# Side-chain replacements in a minibinder against Thoeris protein ThsB

The target was the Thoeris protein ThsB, a TIR-like domain-containing protein from Bacillota.

Target sequence: MKVNVFIPHRWNNNDFADISAILDRTKFSIRDYSVPSSSPFDSIDRRFNVDPQIQKQIKYASVVICSNRSANNSGMALDEIKFAISIGKPVVAVKITESTSSSISSLGVPVVAKRKDSLEAWISQNI

Starting binder: QYDSKNYVMVFKTKKEISEKAKRELGGAIVMGDVLIIPPNDPNYDKFLKILRDNGLEPEIKVVSKEEGYKIYLQAFDELVKAHEQ

Predicted structure:
């Protein structure tokens, strides 16, 4: 089964690589529509918390997968998660760190173990 | 020659950059058949080798950030169409 994913992430940690490695071990054929929080483009539209192109990529995703790590300094990854929730997109966090950030907890984002089986089961049940 | 404030370097391939190749490109901006990096990126040779090792021979050019964004948008639209077939 082919699954379109969007992974809100920051460039300054390995969360994207860790989540991607787990996804590669699932039974799914993954199609990644993610983009790093920092972009080389000057495409800032101040009418939107999430760039319209990024909104399109999130809308096209079947699932949004994030880290349970704090997104506090970028703001952009958290805004992408909030947008996904606001449009009813399935959102799940992978337990990268022992503690889950208050931002992730307060949004009610479910957290799964950092394991192929856990992420695969969640995706199968929720998309 | 080109500053990273106003310009980007675009690698345009003839076919979709595979998910495997994307992971080797390590979080660089990839959409469909397009890889976008800052001009003078120290990983230029590494990225070119990754593309070639994956059977992709890119056309490479430096463009304004505005043009790079338009190329990215078009690559997304083309990728979605290809994936929906």

All structures and binding outcomes here were predicted by computer, and none was measured.

## p.Tyr72Asn + p.Phe76Asn

The first mutant replaced two aromatics on the binder's third helix with asparagine. Tyr72 had rested against target Phe41, Gln53 and Gln57, hydrogen bonding to the last, while Phe76 lay among target Tyr33, Gln53, Lys56 and Gln57.

In the prediction, the pair rendered the binder far less sticky toward the target than the starting design. No reliable bound arrangement emerged. Small amides probably could not fill the space left by the rings, though the cost of each could not be separated.

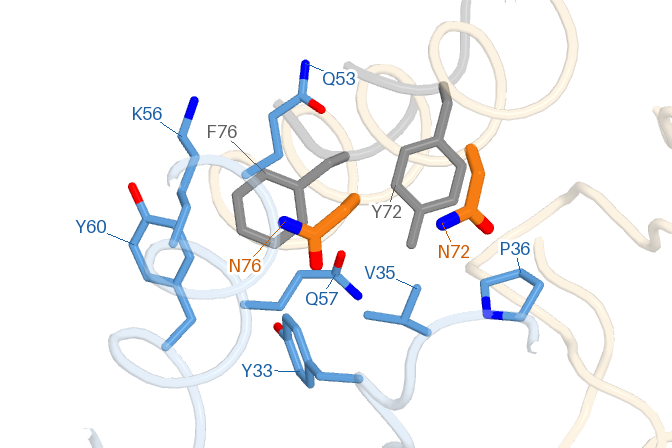
p.Tyr72Asn + p.Phe76Asn near target Tyr33, Gln53, Lys56 and Gln57, with old side chains gray, new ones orange and target residues blue. Throughout, dashed lines are the polar contacts of just the one model drawn; the text goes by what most predictions agree on, which may be fewer bonds.

## p.Arg23Glu

Arg23, on the binder's first helix, leaned against target Asp24 and formed a salt bridge with it. Glutamate reversed its charge.

The replacement was predicted to destabilize the complex, and the starting design remained the current lead. The bridge was gone and Glu23 sat close to the target's carboxylate, suggesting that an attraction had become a repulsion.

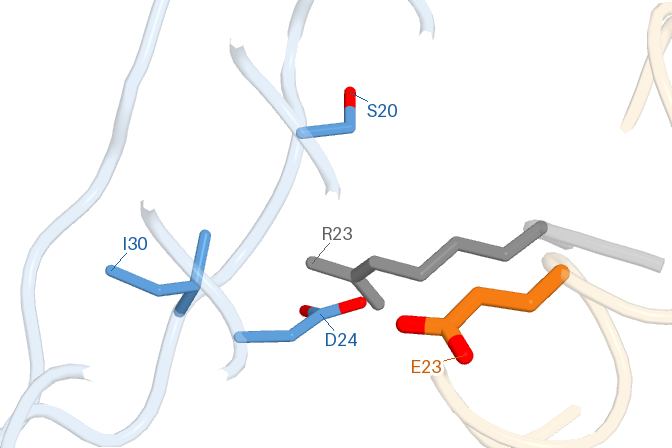
p.Arg23Glu with target Ser20, Asp24 and Ile30.

## p.Arg23Phe + p.Tyr72Val

Here phenylalanine replaced the arginine paired with target Asp24, and valine replaced the tyrosine that met target Phe41, Gln53 and Gln57.

In the model, this left the binder much worse at binding than the current lead. It could not be placed on the target with confidence. Removing a salt bridge from one helix and a broad ring from another plausibly undermined two anchor points together.

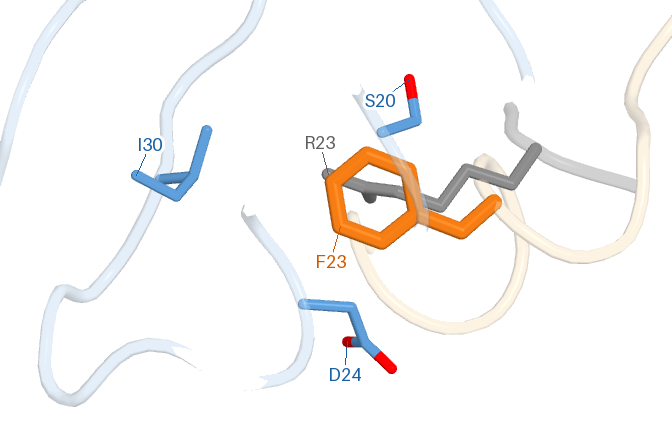
The p.Arg23Phe replacement with target Ser20, Asp24 and Ile30.

## p.Tyr69Gln

Binder Tyr69, on the third helix, touched target Phe41 and Gln53 and hydrogen bonded to target Asp51. Glutamine offered a polar tip without the ring.

This form was predicted to perform worse than the current lead. Gln69 kept only the Phe41 contact, and binder Phe76 also lost target Gln53. Tyrosine apparently did two jobs, providing a flat packing surface and holding a hydroxyl within reach of the aspartate.

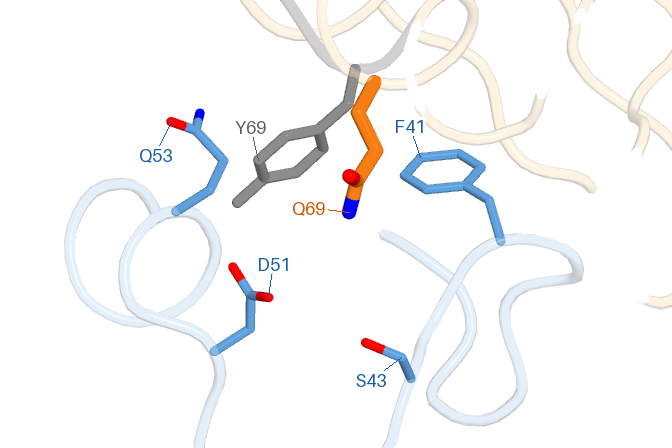
p.Tyr69Gln with target Phe41, Ser43, Asp51 and Gln53.

## p.Leu73Gln

One turn along the same helix, binder Leu73 touched only target Gln53. It too was exchanged for glutamine.

This mutant was expected to be better able to bind the target, and it became the current lead. Gln73 still lay against Gln53 and made no new hydrogen bond, so the contacts did not explain the gain. An amide may simply have suited that polar neighbor better than a hydrocarbon did.

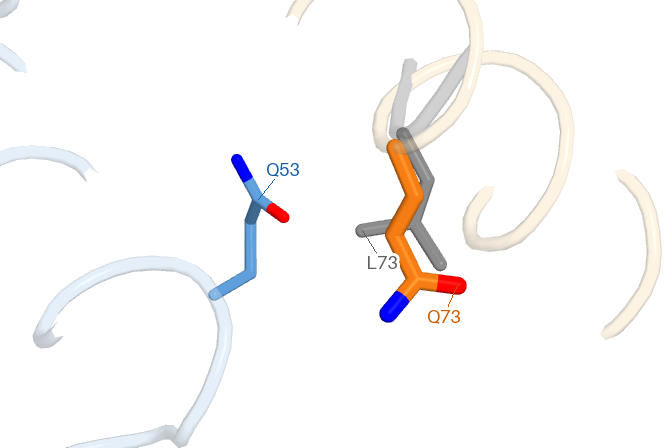
p.Leu73Gln beside target Gln53.

## p.Gln73Asn + p.Phe76Tyr

This mutant shortened the new Gln73, beside target Gln53, and added a hydroxyl to binder Phe76, which in the current lead met target Tyr33, Gln53, Lys56, Gln57 and Tyr60.

As modelled, the pair made the binder less sticky toward the target. Asn73 still reached Gln53, but Tyr76 lost Gln53 and Tyr60, and binder Met31 lost target Gln57. The hydroxyl may have fitted poorly in this groove, although the shorter amide could also have contributed.

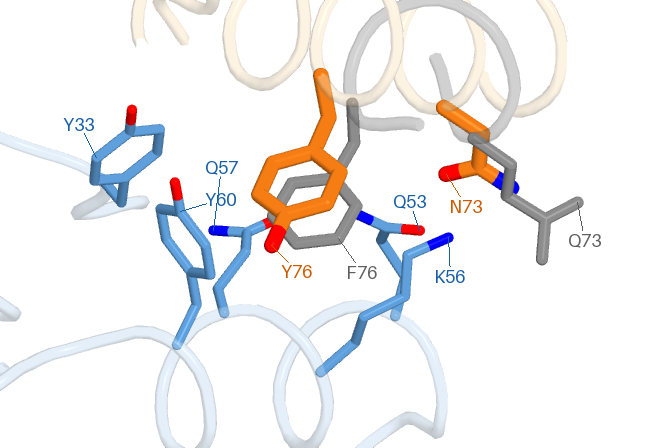
p.Gln73Asn + p.Phe76Tyr with target Tyr33, Gln53, Lys56, Gln57 and Tyr60.

## p.Ile29Tyr

Ile29, in a binder loop, lay along the target loop at Pro36, Ser39 and Pro40. Tyrosine put a larger, flatter side chain there.

The computed stability of the complex was about unchanged, and the replacement was not kept. Tyr29 retained those partners and added target Val35 and Phe41, while binder Lys65 gained a hydrogen bond to the Pro40 backbone. Wider coverage alone was evidently not enough.

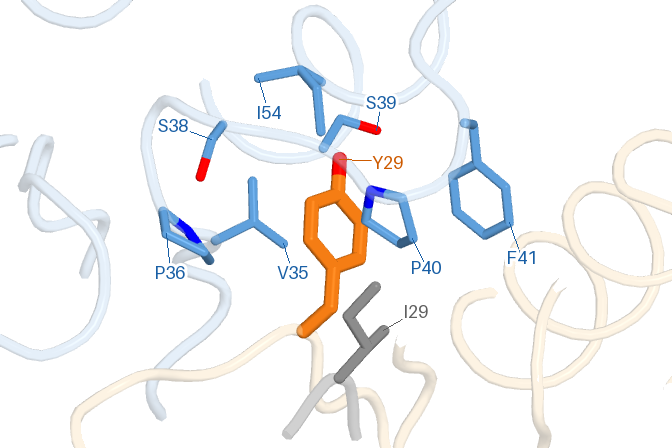
p.Ile29Tyr with target Val35, Pro36, Ser39, Pro40 and Phe41.

## p.Ile36Arg + p.Gln73Asn

Ile36, on the binder's second strand, sat against target Phe41 and became arginine. Binder Gln73, next to target Gln53, again became asparagine.

In the model, the binder appeared worse at binding than the current lead. Both new residues kept their partners, so the contacts gave no clear cause. A charge may have been unwelcome on this nonpolar patch, but Asn73 had now appeared in two unfavorable mutants and could have shared the blame.

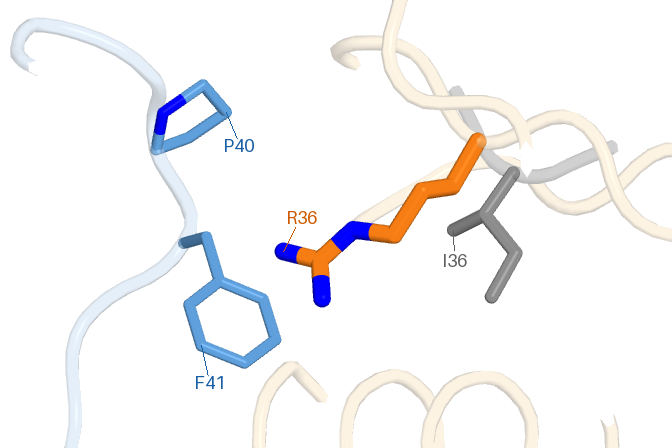
The p.Ile36Arg replacement with target Pro40 and Phe41.

## p.Ile29Tyr + p.His83Asp

Tyrosine again replaced binder Ile29, beside target Pro36, Ser39 and Pro40. Aspartate also replaced His83, near the end of the binder's third helix, which had touched target Arg31 and hydrogen bonded to it and to target Tyr33.

This form was predicted to outperform the current lead, and both replacements were carried forward. Asp83 made salt bridges with target Lys2 and Arg31 and a hydrogen bond to target Tyr60. Tyr29 again spread onto target Val35 and Phe41. Since Tyr29 alone had made little difference, the gain likely came from placing a carboxylate by two basic residues, perhaps with help from the tyrosine.

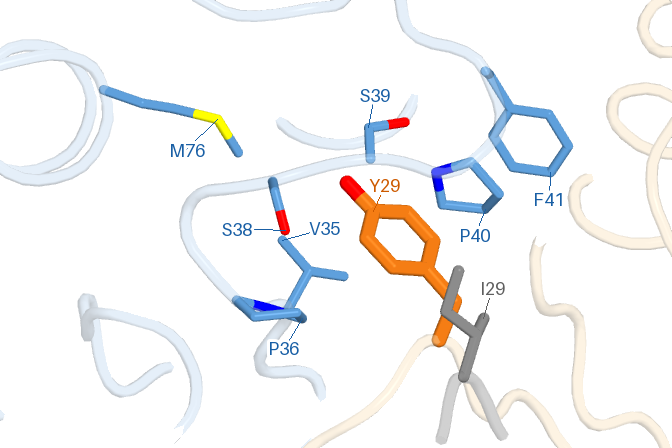
The p.Ile29Tyr replacement with target Val35, Pro36, Ser39, Pro40 and Phe41.

## p.Lys5Gly + p.Val8Ala

Two binder side chains were trimmed: Lys5, in a loop with no lasting target contact, and Val8, which met target Pro40 and Phe41 from the first strand.

The mutant was expected to be less able to bind than the current lead. Ala8 only grazed Pro40, and Gly5 had no regular partner. Lost nonpolar packing was the simplest reading, though glycine might also have loosened the loop.

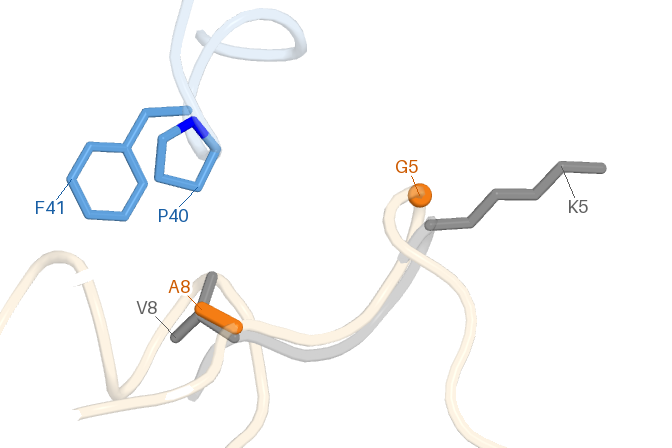
p.Lys5Gly + p.Val8Ala with target Pro40 and Phe41.

## p.Ile36Trp + p.Ile37Phe

Large aromatics replaced neighboring isoleucines on the binder's second strand. Ile36 had fitted against target Pro40 and Phe41, whereas Ile37 just brushed Pro40.

The calculation made this binder far less sticky toward the target than the current lead. Trp36 kept both partners, and Phe37 had no persistent one. On the first helix, binder Glu19 and Lys22 lost their hydrogen bonds to the backbone of target Asp32, though Lys22 found other contacts. The added bulk may have disturbed the binder's fold or its seating.

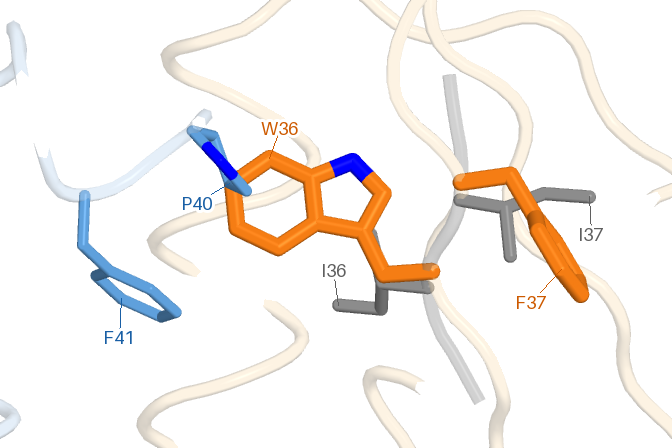
p.Ile36Trp + p.Ile37Phe with target Pro40 and Phe41.

## p.Lys22Leu

Binder Lys22, on the first helix, hydrogen bonded to the backbone of target Asp32. It was replaced by nonpolar leucine.

The predicted outcome was a complex about as stable as before, so the current lead stood. Leu22 settled against target Phe16 and Asp32, and binder Arg23 gained contacts with target Ala17, Ser20 and Ala21. Binder Asp83, however, lost its bridge to target Arg31. Gains and losses seemed to cancel.

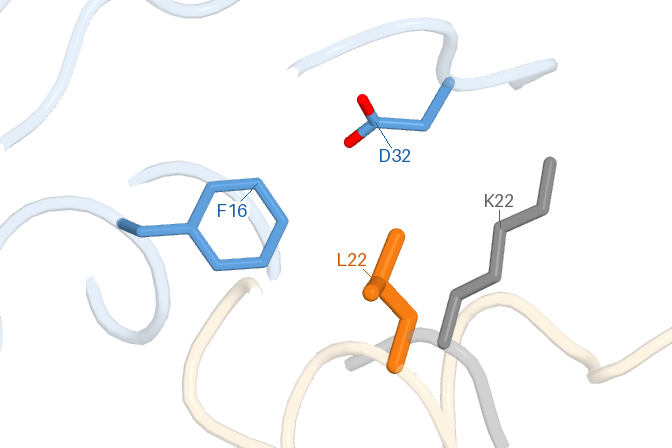
p.Lys22Leu with target Phe16 and Asp32.

## p.Gly27Met

Gly27, in a binder loop, skimmed target His9, Trp11, Phe16 and the stretch from Ser34 to Pro36. Methionine added a long, flexible side chain.

In the model, the binder appeared no better or worse at binding, and glycine stayed. Met27 made only glancing contact with Trp11 and Pro36, while binder Ala28 lost Trp11. The side chain apparently found no pocket to fill.

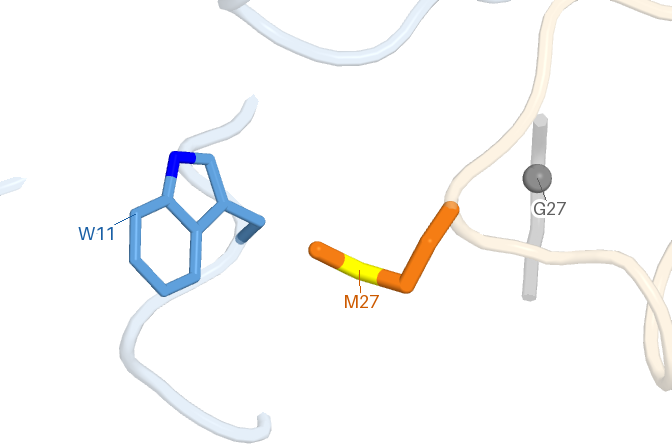
p.Gly27Met near target Trp11, with the old binder laid onto the new pose.

## p.Arg23Lys + p.Phe47Val

Binder Arg23 lay against target Ser20 and Asp24, forming a salt bridge with the latter, and became lysine. Phe47, which reached target Trp11 from the binder's second helix, became valine.

This form was computed to perform worse than the current lead. Lys23 preserved the bridge but not the packing, Val47 fell short of Trp11, and binder Asp83 lost its bridge to target Arg31. Any of these losses could have mattered, and conserving the charge did not protect the pair.

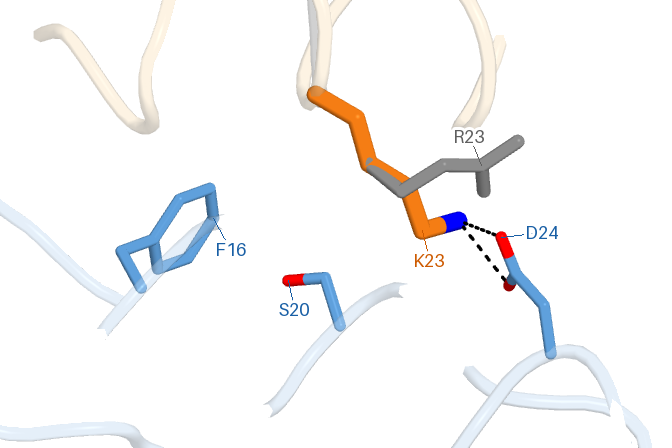
The p.Arg23Lys replacement with target Phe16, Ser20 and Asp24.

## p.Ala28Asp + p.Ile36Leu

Aspartate replaced Ala28, a binder loop residue resting on target Trp11. Leucine replaced binder Ile36, next to target Pro40 and Phe41.

The mutant was predicted to be less able to bind than the current lead. Asp28 left Trp11 and only brushed target Pro36. Leu36 kept Phe41 but lost Pro40, and binder Val8 lost Phe41. A carboxylate may have suited the indole poorly, or the altered branching may have loosened the nonpolar cluster.

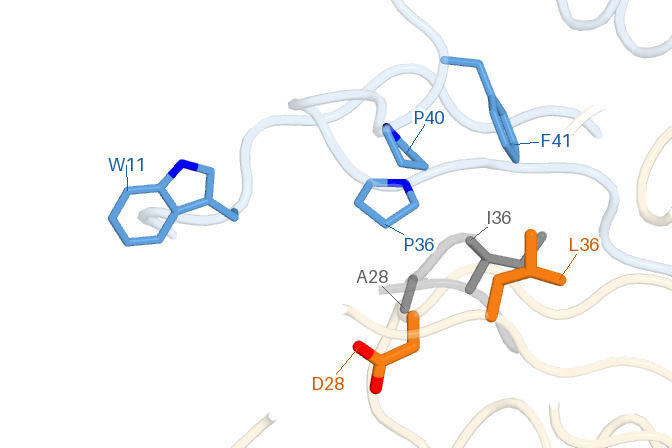
p.Ala28Asp + p.Ile36Leu with target Trp11, Pro36, Pro40 and Phe41.

## p.Val8Tyr + p.Tyr69Thr

This mutant enlarged binder Val8, beside target Pro40 and Phe41, and shrank binder Tyr69. That tyrosine had contacted target Phe41, Ile44, Asp51 and Gln53, hydrogen bonding to Asp51 and the Gln53 backbone.

In the prediction, the pair rendered the binder far less sticky than the current lead. Thr69 scarcely reached Phe41, and Tyr8 held only Pro40. Losing the Tyr69 network was a likely cause, consistent with the earlier glutamine mutant, though crowding at position 8 may have added to it.

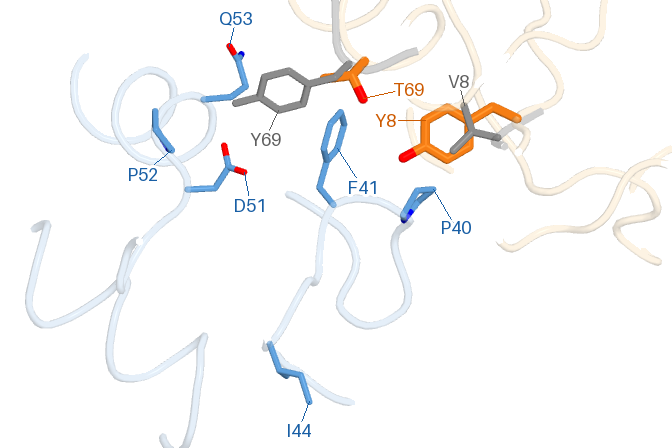
p.Val8Tyr + p.Tyr69Thr with target Pro40, Phe41, Ile44, Asp51 and Gln53.

## p.Met31Trp

Met31, in a binder loop, nestled against target Tyr33 and Gln57. Tryptophan exchanged its flexible chain for a rigid double ring.

The replacement was predicted to destabilize the complex relative to the current lead. Trp31 kept both partners, but binder Arg23 lost its packing with target Ser20 and Asp24, and binder Ala28 lost target Trp11. The ring may have nudged the binder away from those sites.

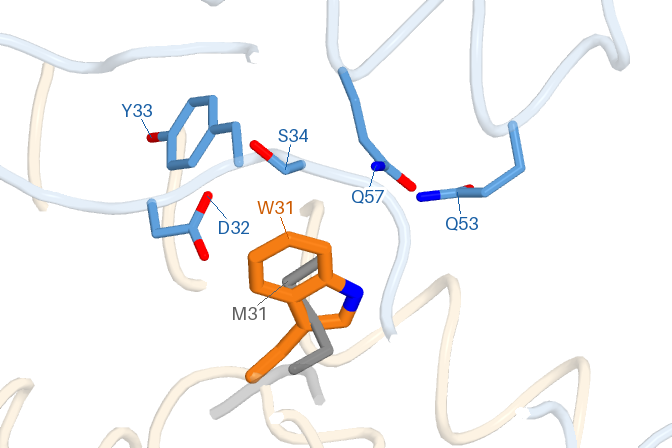
p.Met31Trp with target Asp32, Tyr33, Ser34, Gln53 and Gln57.

## p.Asp33Thr + p.Glu57Asp

Binder Asp33 and Glu57 both sat in loops without sustained target contact. One replacement removed a negative charge, and the other shortened an acidic side chain.

In the model, the binder appeared better at binding, and this mutant became the current lead. Neither new residue engaged the target, so direct contacts did not explain the result. Elsewhere, binder Lys22 traded its hydrogen bond to the backbone of target Asp32 for a salt bridge with that residue and contact with target Phe16. An indirect effect on loop shape or overall charge was possible.

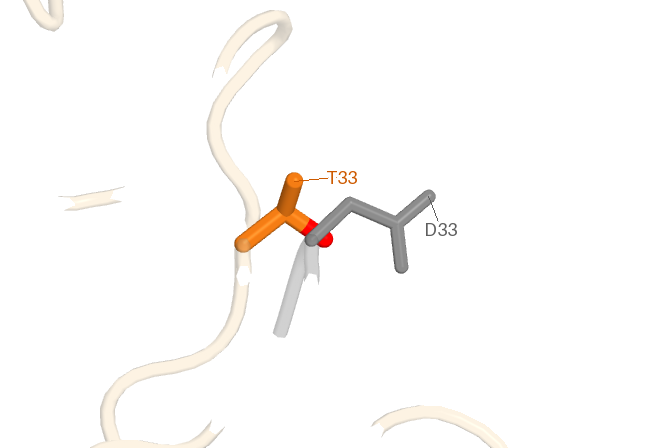
The p.Asp33Thr replacement, with no target residue close enough to be drawn.

## p.Ile29Tyr + p.Asp33Thr + p.Glu57Asp + p.Leu73Gln + p.His83Asp

The best design overall carried these five replacements. It was predicted to bind far better than the starting design, and its interface was modelled with confidence.

Final binder: QYDSKNYVMVFKTKKEISEKAKRELGGAYVMGTVLIIPPNDPNYDKFLKILRDNGLDPEIKVVSKEEGYKIYQQAFDELVKADEQ

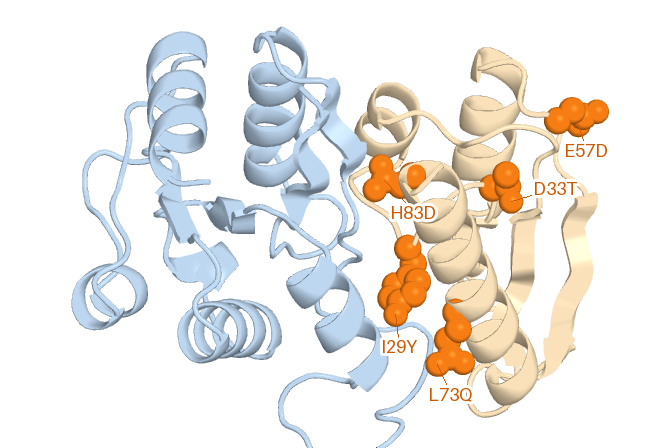
The whole final complex, with the target pale blue, the binder pale orange and the side chains that differ from the start as orange spheres.

The predictions favored an aromatic face on the binder's third helix: Tyr69 reaching target Phe41 and Asp51, Tyr72 at target Gln53 and Gln57, and Phe76 against target Tyr33 and Tyr60. Alongside these, they preferred glutamine to leucine at binder position 73 and, with Tyr29 present, an aspartate at 83 near target Lys2 and Tyr60.

Around target Pro40 and Phe41, the favored designs kept the binder's compact, branched Val8 and Ile36, although alternatives were tested only in pairs. They also kept flexible Met31 against target Tyr33, positive Arg23 facing target Asp24, and aromatic Phe47 on target Trp11. Binder positions 22 and 27 each tolerated a nonpolar replacement without predicted benefit.

The predictions argued against stripping rings from the third helix, placing an acid opposite target Asp24, or adding bulk at binder position 31 or along the second strand. Extra contacts alone did not guarantee better predicted binding, and matching the target's local charge and polarity while preserving the aromatic packing appeared to matter more.